Sequence edits in a minibinder modelled against the flavin prenyltransferase UbiX

The binder covered a surface of UbiX formed by a short helical stretch and the loops beside it. The helix presented leucine and methionine side chains among polar and charged neighbours, and the loops added a largely polar border. The target protein came from Pseudomonadota, and the binder was a 63-residue minibinder with three helices. All structures and binding effects described here were model predictions, and experiments might show something different.

Target sequence: MEPKKIIIAITGASGYQYGVIALKLLKQHNIETHLILSKTSELTRSMETDYTLDEVKALATHVNHVNNLASCLSSGSYRPSGMLIAPCSMKTLAEIANGIADNLISRTADVMLKERKPLILLARETPLSLIHIENMKKVTLAGGIIMPPVPSLYIKPQSIDELLEYTVIRALDLMGINLDSNKRWKGNDSSK

Starting binder sequence: SYWGLVEAARTPEQRAELKVLDARLMELMQRYAETPDGDGEMNRYYFDEAKATYEQMLAVLRR

Co-folded model of the target and the binder:
């Protein structure tokens, strides 16, 4: 039985914090992570957060440069448990949907799809064009999961961080990574 | 527009200002994405200009 290995990619859509929360949660649970950062995610990190690049890299077990196609992640013989792209830009979605695997993020996602490993995209864009929707359809038909990070206000969050964390926990659940049952929606438990 | 900021305008004057800033931001982000990793001076320039333009858009919305 092999320990779980999760690939985290952060791309240049709004929601940099989703990737950081995923890294923090996985580190807290001693799950090995491989981080890939897109070039434009440097902009969104700077625009949305106070995190330094070094702080984000320190949350991951391994860091792989997005241009390093020689990485073990691009090989089908490396056996990760799943990949989360949080957030996923429309550029990255389009590359995956159309088999354009010329950087490590899109190449790794392509490997996930062909090996039938879990691939989850927190695809963030609003409103959506028909082209965005068709690309989401293609990825879904190929076995990926499109999970737009829409606010789950029904949990009655007490902070923005709680709202974002709920979304990440749900995404990790879809990969079979069950971190904390108290963070899940409890359904009809609000009878009082 | 970038993250819907132009559409968040509350007045025609804000909308006009945001349209100009949005076009500049989109161009700067595109140039940043296209700049090779080894061109450190141009990478810094486009990064700083894109961030400054984004902050100007937020300032317009906060008025």
């Amino acid at each position: 039985m092999e320990p779980k290995k999760i690939i985290i990619a952060i791309t240049g859509a709004s929601g940099y914090q989703y990737g950081v929360i995923a890294l923090k949660l996985l580190k807290q649970h001693n799950i090995e992570t491989h981080l890939i950062l897109s070039k434009t995610s440097e902009l969104t990190r700077s625009m949305e957060t106070d995190y330094t690049l070094d702080e984000v890299k320190a949350l991951a077990t391994h860091v792989n440069h997005v241009n390093n196609l020689a990485s073990c992640l691009s090989s089908g013989s490396y056996r990760p448990s799943g990949m989360l792209i949080a957030p996923c830009s429309m550029k990255t979605l389009a590359e995956i949907a159309n088999g354009i695997a010329d950087n490590l993020i899109s190449r790794t996602a392509d490997v996930m799809l062909k090996e039938r490993k879990p691939l989850i995209l927190l695809a963030r864009e609003t409103p959506l064009s028909l082209i965005h929707i068709e690309n989401m359809k293609k990825v879904t038909l190929a076995g990926g999961i499109i999970m737009p990070p829409v606010p789950s206000l029904y949990i009655k969050p007490q902070s923005i961080d709680e709202l974002l964390e709920y979304t990440v926990i749900r995404a990790l659940d879809l990969m079979g990574i069950n971190l904390d049952s108290n963070k899940r929606w409890k359904g009809n438990d609000s009878s009082k | 527009s970038y993250w819907g900021l132009v559409e968040a305008a509350r007045t025609p004057e804000q909308r006009a200002e945001l349209k100009v800033l949005d076009a500049r931001l989109m161009e700067l982000m595109q140039r940043y994405a296209e700049t090779p990793d080894g061109d450190g001076e141009m990478n810094r320039y486009y990064f700083d200009e894109a961030k400054a333009t984004y902050e100007q858009m937020l300032a317009v919305l906060r008025r």

In the starting model, binder Tyr2 and Trp3 in the first helix lay against target Ser14, Thr44, Met47 and Glu48. From the second helix, Met29 met target Leu43, and Tyr32 met Lys39 and Leu43. The following loop reached target Lys39 and Asn67, while the third helix ran along target Lys39, Glu42, Leu43, Ser46 and Met47. Each round altered the parent sequence, meaning the best design up to that point, and was compared with it. All edits refer to binder positions.

In round 1, p.Gln30Asp left predicted binding unchanged. Neither side chain at this second-helix position kept a steady contact with the target, which probably explained why the added negative charge mattered little. Elsewhere, binder Tyr2 gained a hydrogen bond to the backbone of target Gly12, and binder Trp3 lost contact with target Glu48. The edit was not retained.

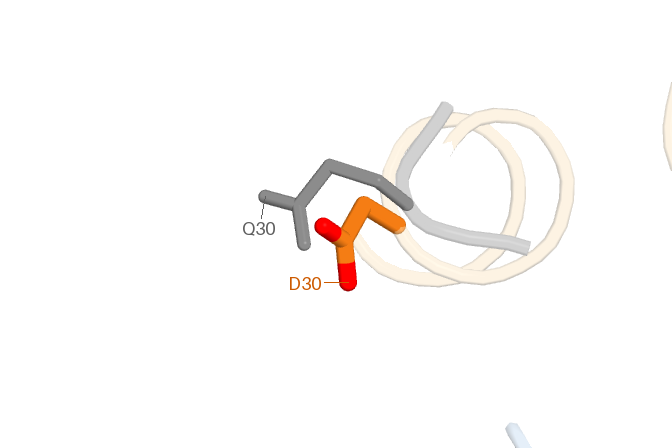
The p.Gln30Asp site, with no target residue near enough to draw; close-ups show the old side chain in gray, the new one in orange and target residues in blue. Throughout, dashed lines are the polar contacts of just the one model drawn; the description keeps to bonds found in a majority of the models.

Round 2 introduced p.Tyr32Met, which scored far below the parent sequence. Tyr32 had rested against target Lys39 and Leu43 and had hydrogen-bonded to Lys39 through its own backbone. With methionine, the binder could not be placed reliably, so no new contacts could be read. A flexible chain may have been a poor substitute for a flat ring lying against leucine and the hydrocarbon stem of lysine. Tyrosine was kept.

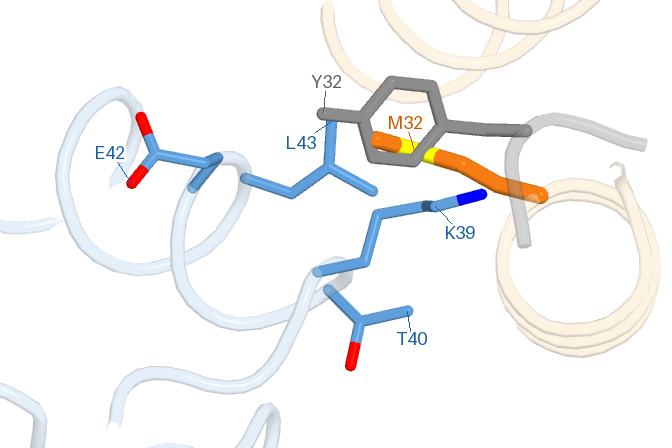
The p.Tyr32Met edit beside target Lys39, Thr40, Glu42 and Leu43.

With p.Tyr32Glu in round 3, computed binding went down sharply, and the binder's position was again uncertain. Glutamate could in principle have paired with target Lys39, but it removed the ring and brought a negative charge near target Leu43 and Glu42. Together with the methionine result, this suggested a need for the shape and packing surface of tyrosine. The edit was discarded.

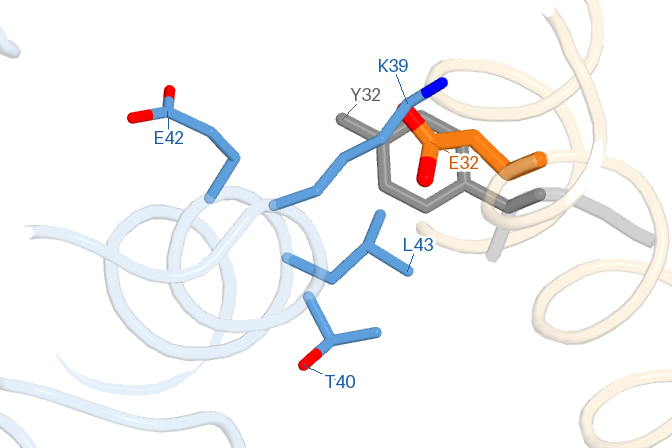
The p.Tyr32Glu edit with target Lys39, Thr40, Glu42 and Leu43.

The round 4 edit, p.Phe47Met, ranked about level with the parent sequence. In the third helix, phenylalanine had touched target Glu42, Leu43 and Ser46, and methionine kept all but the serine. Binder Asp37 gained a salt bridge with target Lys39, binder Tyr32 gained a hydrogen bond to the Lys39 backbone, and binder Lys51 shifted its hydrogen bond to the backbone of target Ser46. Nonpolar bulk seemed sufficient here without a ring, but the parent sequence stayed in place.

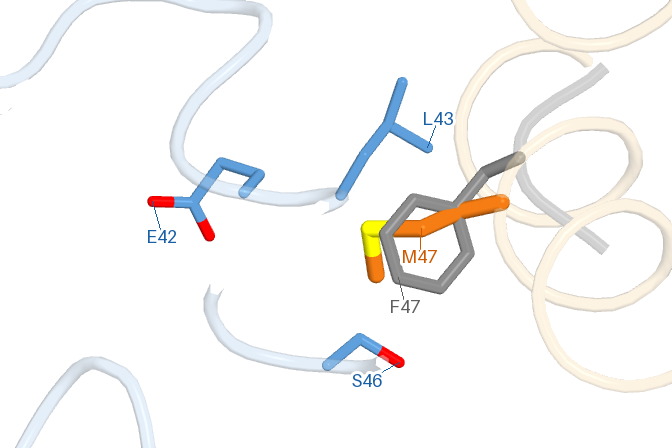
The binder's p.Phe47Met edit facing target Glu42, Leu43 and Ser46.

Round 5 combined p.Tyr32Trp and p.Ala50Leu, and the result was a large predicted loss. Tyr32 had lain on target Lys39 and Leu43, while Ala50 in the third helix had only grazed target Leu43 and Met47. The variant had no dependable bound arrangement. Either larger side chain might have crowded the region around Leu43, but their effects could not be separated, and both were dropped.

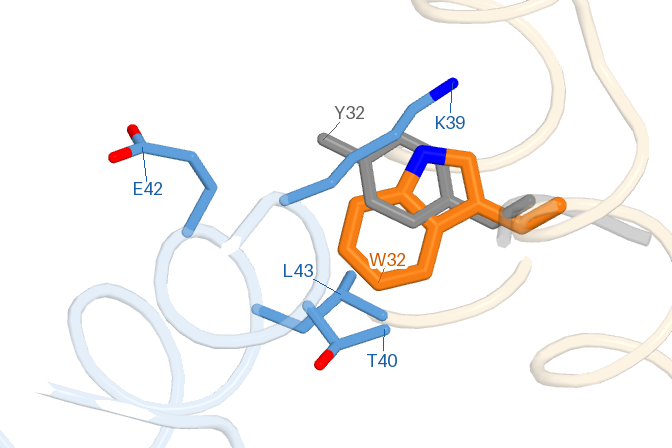
The p.Tyr32Trp edit near target Lys39, Thr40, Glu42 and Leu43, with the variant superimposed on the earlier design's pose.

In round 6, p.Pro36Ala ranked lower than the parent sequence. Proline, in the loop after the second helix, had made only glancing contact with target Lys39, and alanine sat against it more fully. However, the backbones of binder Tyr32 and Thr35 lost their hydrogen bonds to Lys39, although Tyr32 gained one to that residue's backbone. Proline restricts backbone rotation and may have held the loop in a shape suited to the lysine. It was retained.

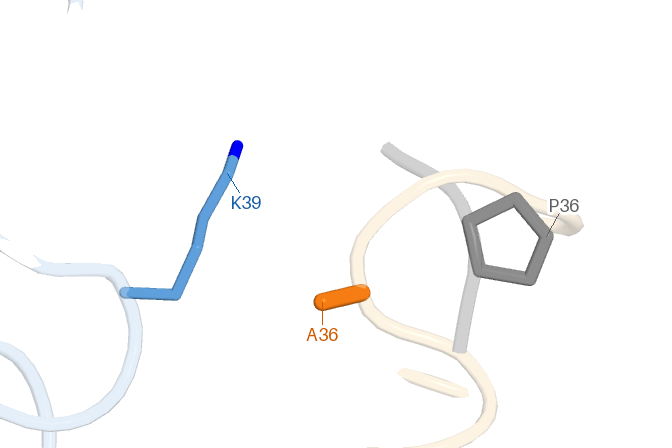
The p.Pro36Ala edit next to target Lys39.

Predicted binding was reduced in round 7, which paired p.Tyr2Ile with p.Tyr32Leu. Leu32 preserved the backbone hydrogen bond to target Lys39 and the contacts with Lys39 and Leu43. Ile2 gave up target Met47, instead touching target Ala13 and bonding through its backbone to target Arg124. Binder Trp3 left target Ser14 but hydrogen-bonded to Glu48, binder Asp37 formed a salt bridge with target Lys39, and binder Ala50 settled against target Leu43. These new contacts apparently did not compensate for the loss of aromatic surface, though neither edit could be blamed alone. Neither was kept.

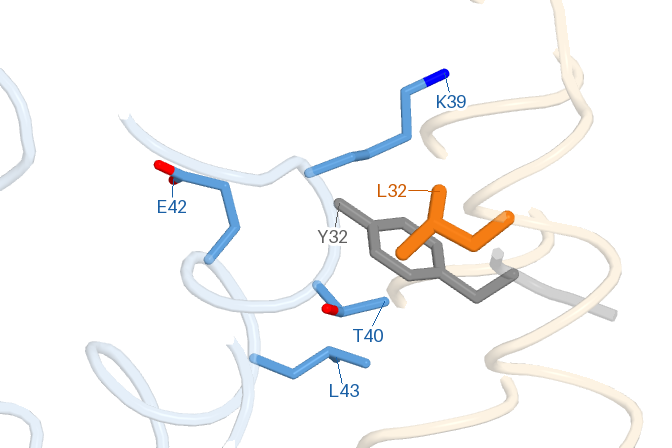
The p.Tyr32Leu edit among target Lys39, Thr40, Glu42 and Leu43.

Round 8 brought p.Gly40Asp and p.Glu55Gln, with no appreciable change in computed binding. Both positions lay in the third helix, and neither engaged the target steadily before or after. The pair also left the net charge unaltered, so the neutral result was unsurprising. The parent sequence was carried on without them.

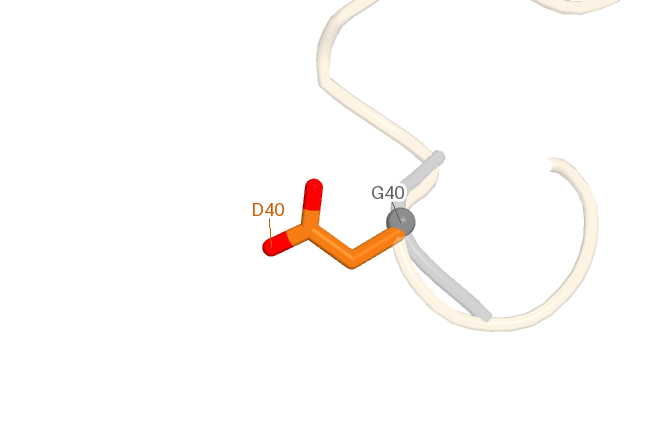
The p.Gly40Asp site, with no target residue within drawing range.

In round 9, p.Met29Trp scored above the parent sequence. Methionine in the second helix had reached only target Leu43, whereas tryptophan spread across target Gly12, Thr40, Leu43, Thr44 and Met47. Its broad indole ring probably covered nonpolar surface that the slimmer side chain had left open. Binder Tyr32 also gained contact with target Glu42, while binder Trp3 lost target Glu48. This variant became the parent sequence.

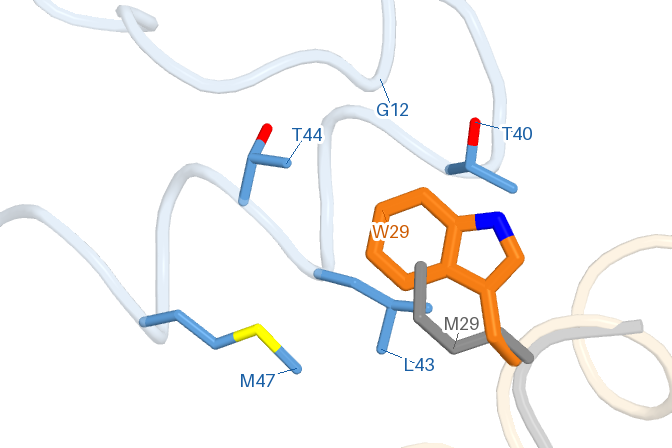
The p.Met29Trp edit with target Gly12, Thr40, Leu43, Thr44 and Met47.

Round 10 joined p.Asp37Tyr with p.Gly40Asp and gave a predicted gain. In the parent sequence, loop residue Asp37 had hydrogen-bonded to target His65 and Asn67. Tyrosine instead lay against target Lys39, His65, Val66 and Asn67 and formed a hydrogen bond to the Lys39 backbone, suggesting that even this polar border offered room for a ring. Binder position 40 still had no steady target contact. The contacts therefore pointed to Tyr37 as the likelier contributor, but it was not tested alone. Both edits were carried forward.

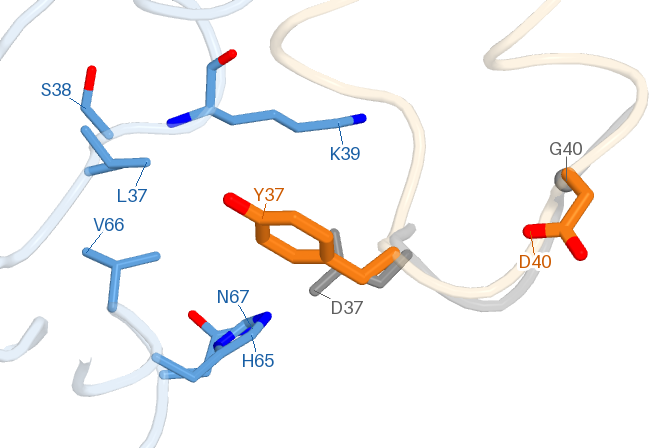
The binder's p.Asp37Tyr and p.Gly40Asp edits, shown with target Leu37, Ser38, Lys39, His65, Val66 and Asn67.

Computed binding went down in round 11 with p.Tyr37Phe and p.Tyr54Arg. Phe37 kept the packing against target Lys39, His65, Val66 and Asn67 but, lacking a hydroxyl, lost the hydrogen bond to the Lys39 backbone. In the third helix, Arg54 still touched target Met47 and added a hydrogen bond to its backbone. The missing hydroxyl, the loss of a ring beside the methionine, or both could have been responsible. Both tyrosines stayed.

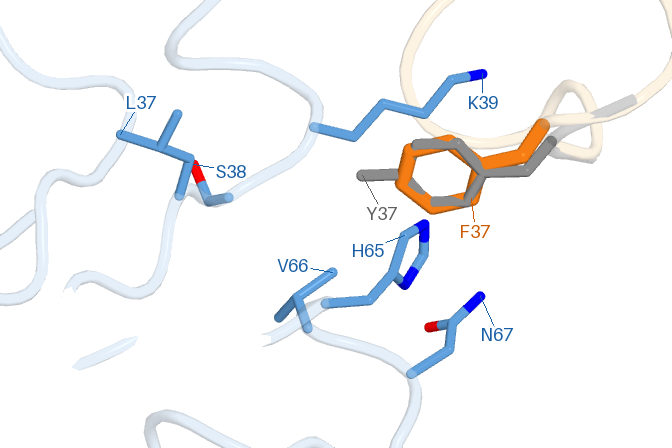
The binder's p.Tyr37Phe edit beside target Leu37, Ser38, Lys39, His65, Val66 and Asn67.

The round 12 variant, p.Pro36Gln, ranked far lower than the parent sequence. Glutamine lacked even the faint contact that proline had made with target Lys39. The backbone of binder Tyr32 lost its hydrogen bond to Lys39, and binder Tyr37 lost both its bond to the Lys39 backbone and its contact with target Val66. As with alanine, the disruption extended to neighbouring residues, consistent with proline organising the loop. The edit was set aside.

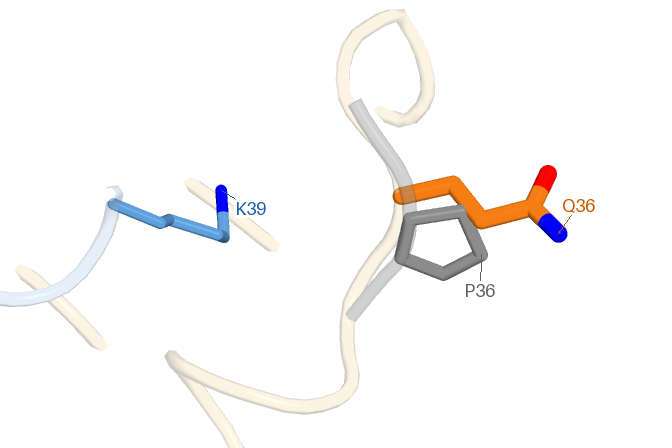
The p.Pro36Gln edit near target Lys39.

For p.Tyr54Val in round 13, predicted binding was greatly reduced. Valine still touched target Met47, and the only contact lost was the hydrogen bond from binder Tyr37 to the backbone of target Lys39, so the contacts did not fully explain the size of the drop. Aromatic rings associate well with methionine, and valine is both smaller and less suited to a helix. A preference for the ring would also fit the earlier arginine variant. Tyr54 remained.

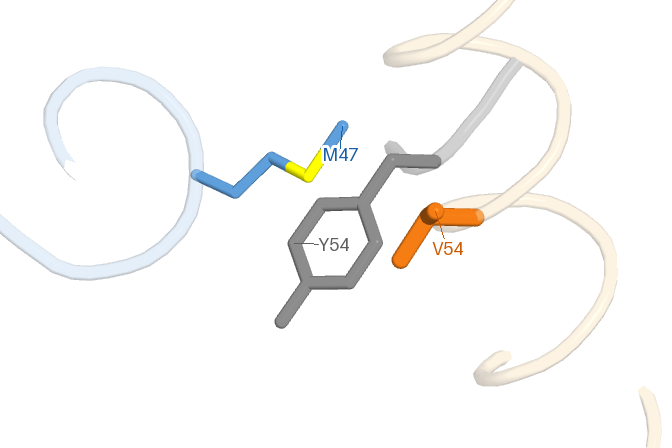
The p.Tyr54Val edit against target Met47.

Round 14 tested p.Lys51Arg, and predicted binding was essentially unchanged. In this parent sequence, the third-helix lysine had simply rested against target Ser46, whereas arginine hydrogen-bonded to both the side chain and the backbone of that serine. Such bonds may bring little net benefit when they only replace bonds to water. Lysine was left in place.

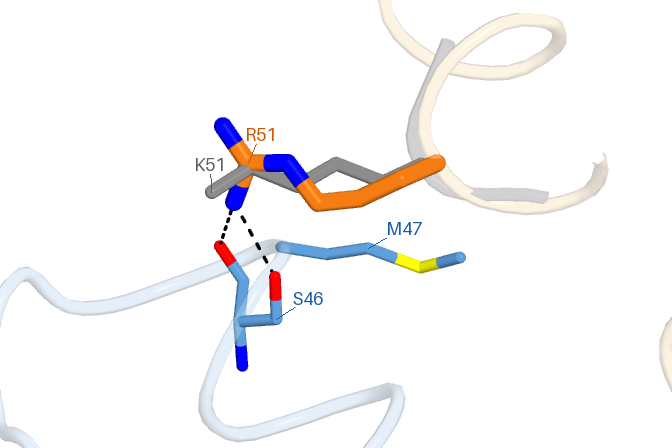
The p.Lys51Arg edit with target Ser46 and Met47.

In round 15, p.Asp22Tyr ranked higher than the parent sequence. Neither residue at this second-helix position made steady contact with the target, so direct contacts did not explain the result. In the first helix, binder Tyr2 gained contact with target Ser14 and a hydrogen bond to Glu48, while binder Trp3 withdrew from target Ser14 and Met47. The new ring may have acted indirectly, by altering how the binder's helices fitted together. The edit was kept.

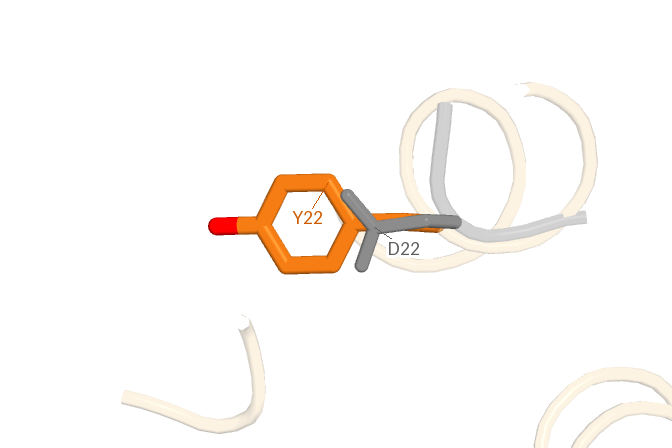
The p.Asp22Tyr site, where no target residue lies close enough to be shown.

The round 15 variant was the best design overall, carrying p.Asp22Tyr, p.Met29Trp, p.Asp37Tyr and p.Gly40Asp. It scored far above the starting design, and its interface was predicted with confidence.

Final binder sequence: SYWGLVEAARTPEQRAELKVLYARLMELWQRYAETPYGDDEMNRYYFDEAKATYEQMLAVLRR

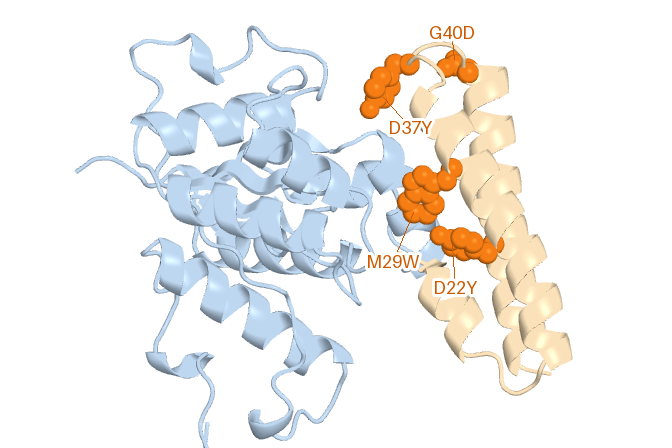
The whole final complex, with the target in pale blue, the binder in pale orange and side chains that differ from the start as orange spheres.

Overall, the predictions favored broad aromatic cover of the target helix around Leu43 and Met47. Binder position 29 did better with tryptophan, which spanned both, and positions 32 and 54 did best with tyrosine, against Lys39 and Leu43 and against Met47, respectively. Binder position 47 accepted phenylalanine or methionine, and position 51 accepted lysine or arginine. At one end of the final interface, binder Tyr2 lay on target Ser14, Thr44 and Met47 and bonded to Glu48, while the Ser1 backbone bonded to target Glu125. At the other, target Lys39 was held by hydrogen bonds from binder Asn43 and the backbones of Tyr32 and Thr35. There the predictions favored Pro36, apparently for loop shape, and Tyr37, introduced together with Asp40, against target Lys39 and His65 to Asn67. They also favored tyrosine at position 22, outside the interface. They argued against replacing Pro36, Tyr32 or Tyr54, and against counting on added hydrogen bonds or salt bridges to make up for lost aromatic packing.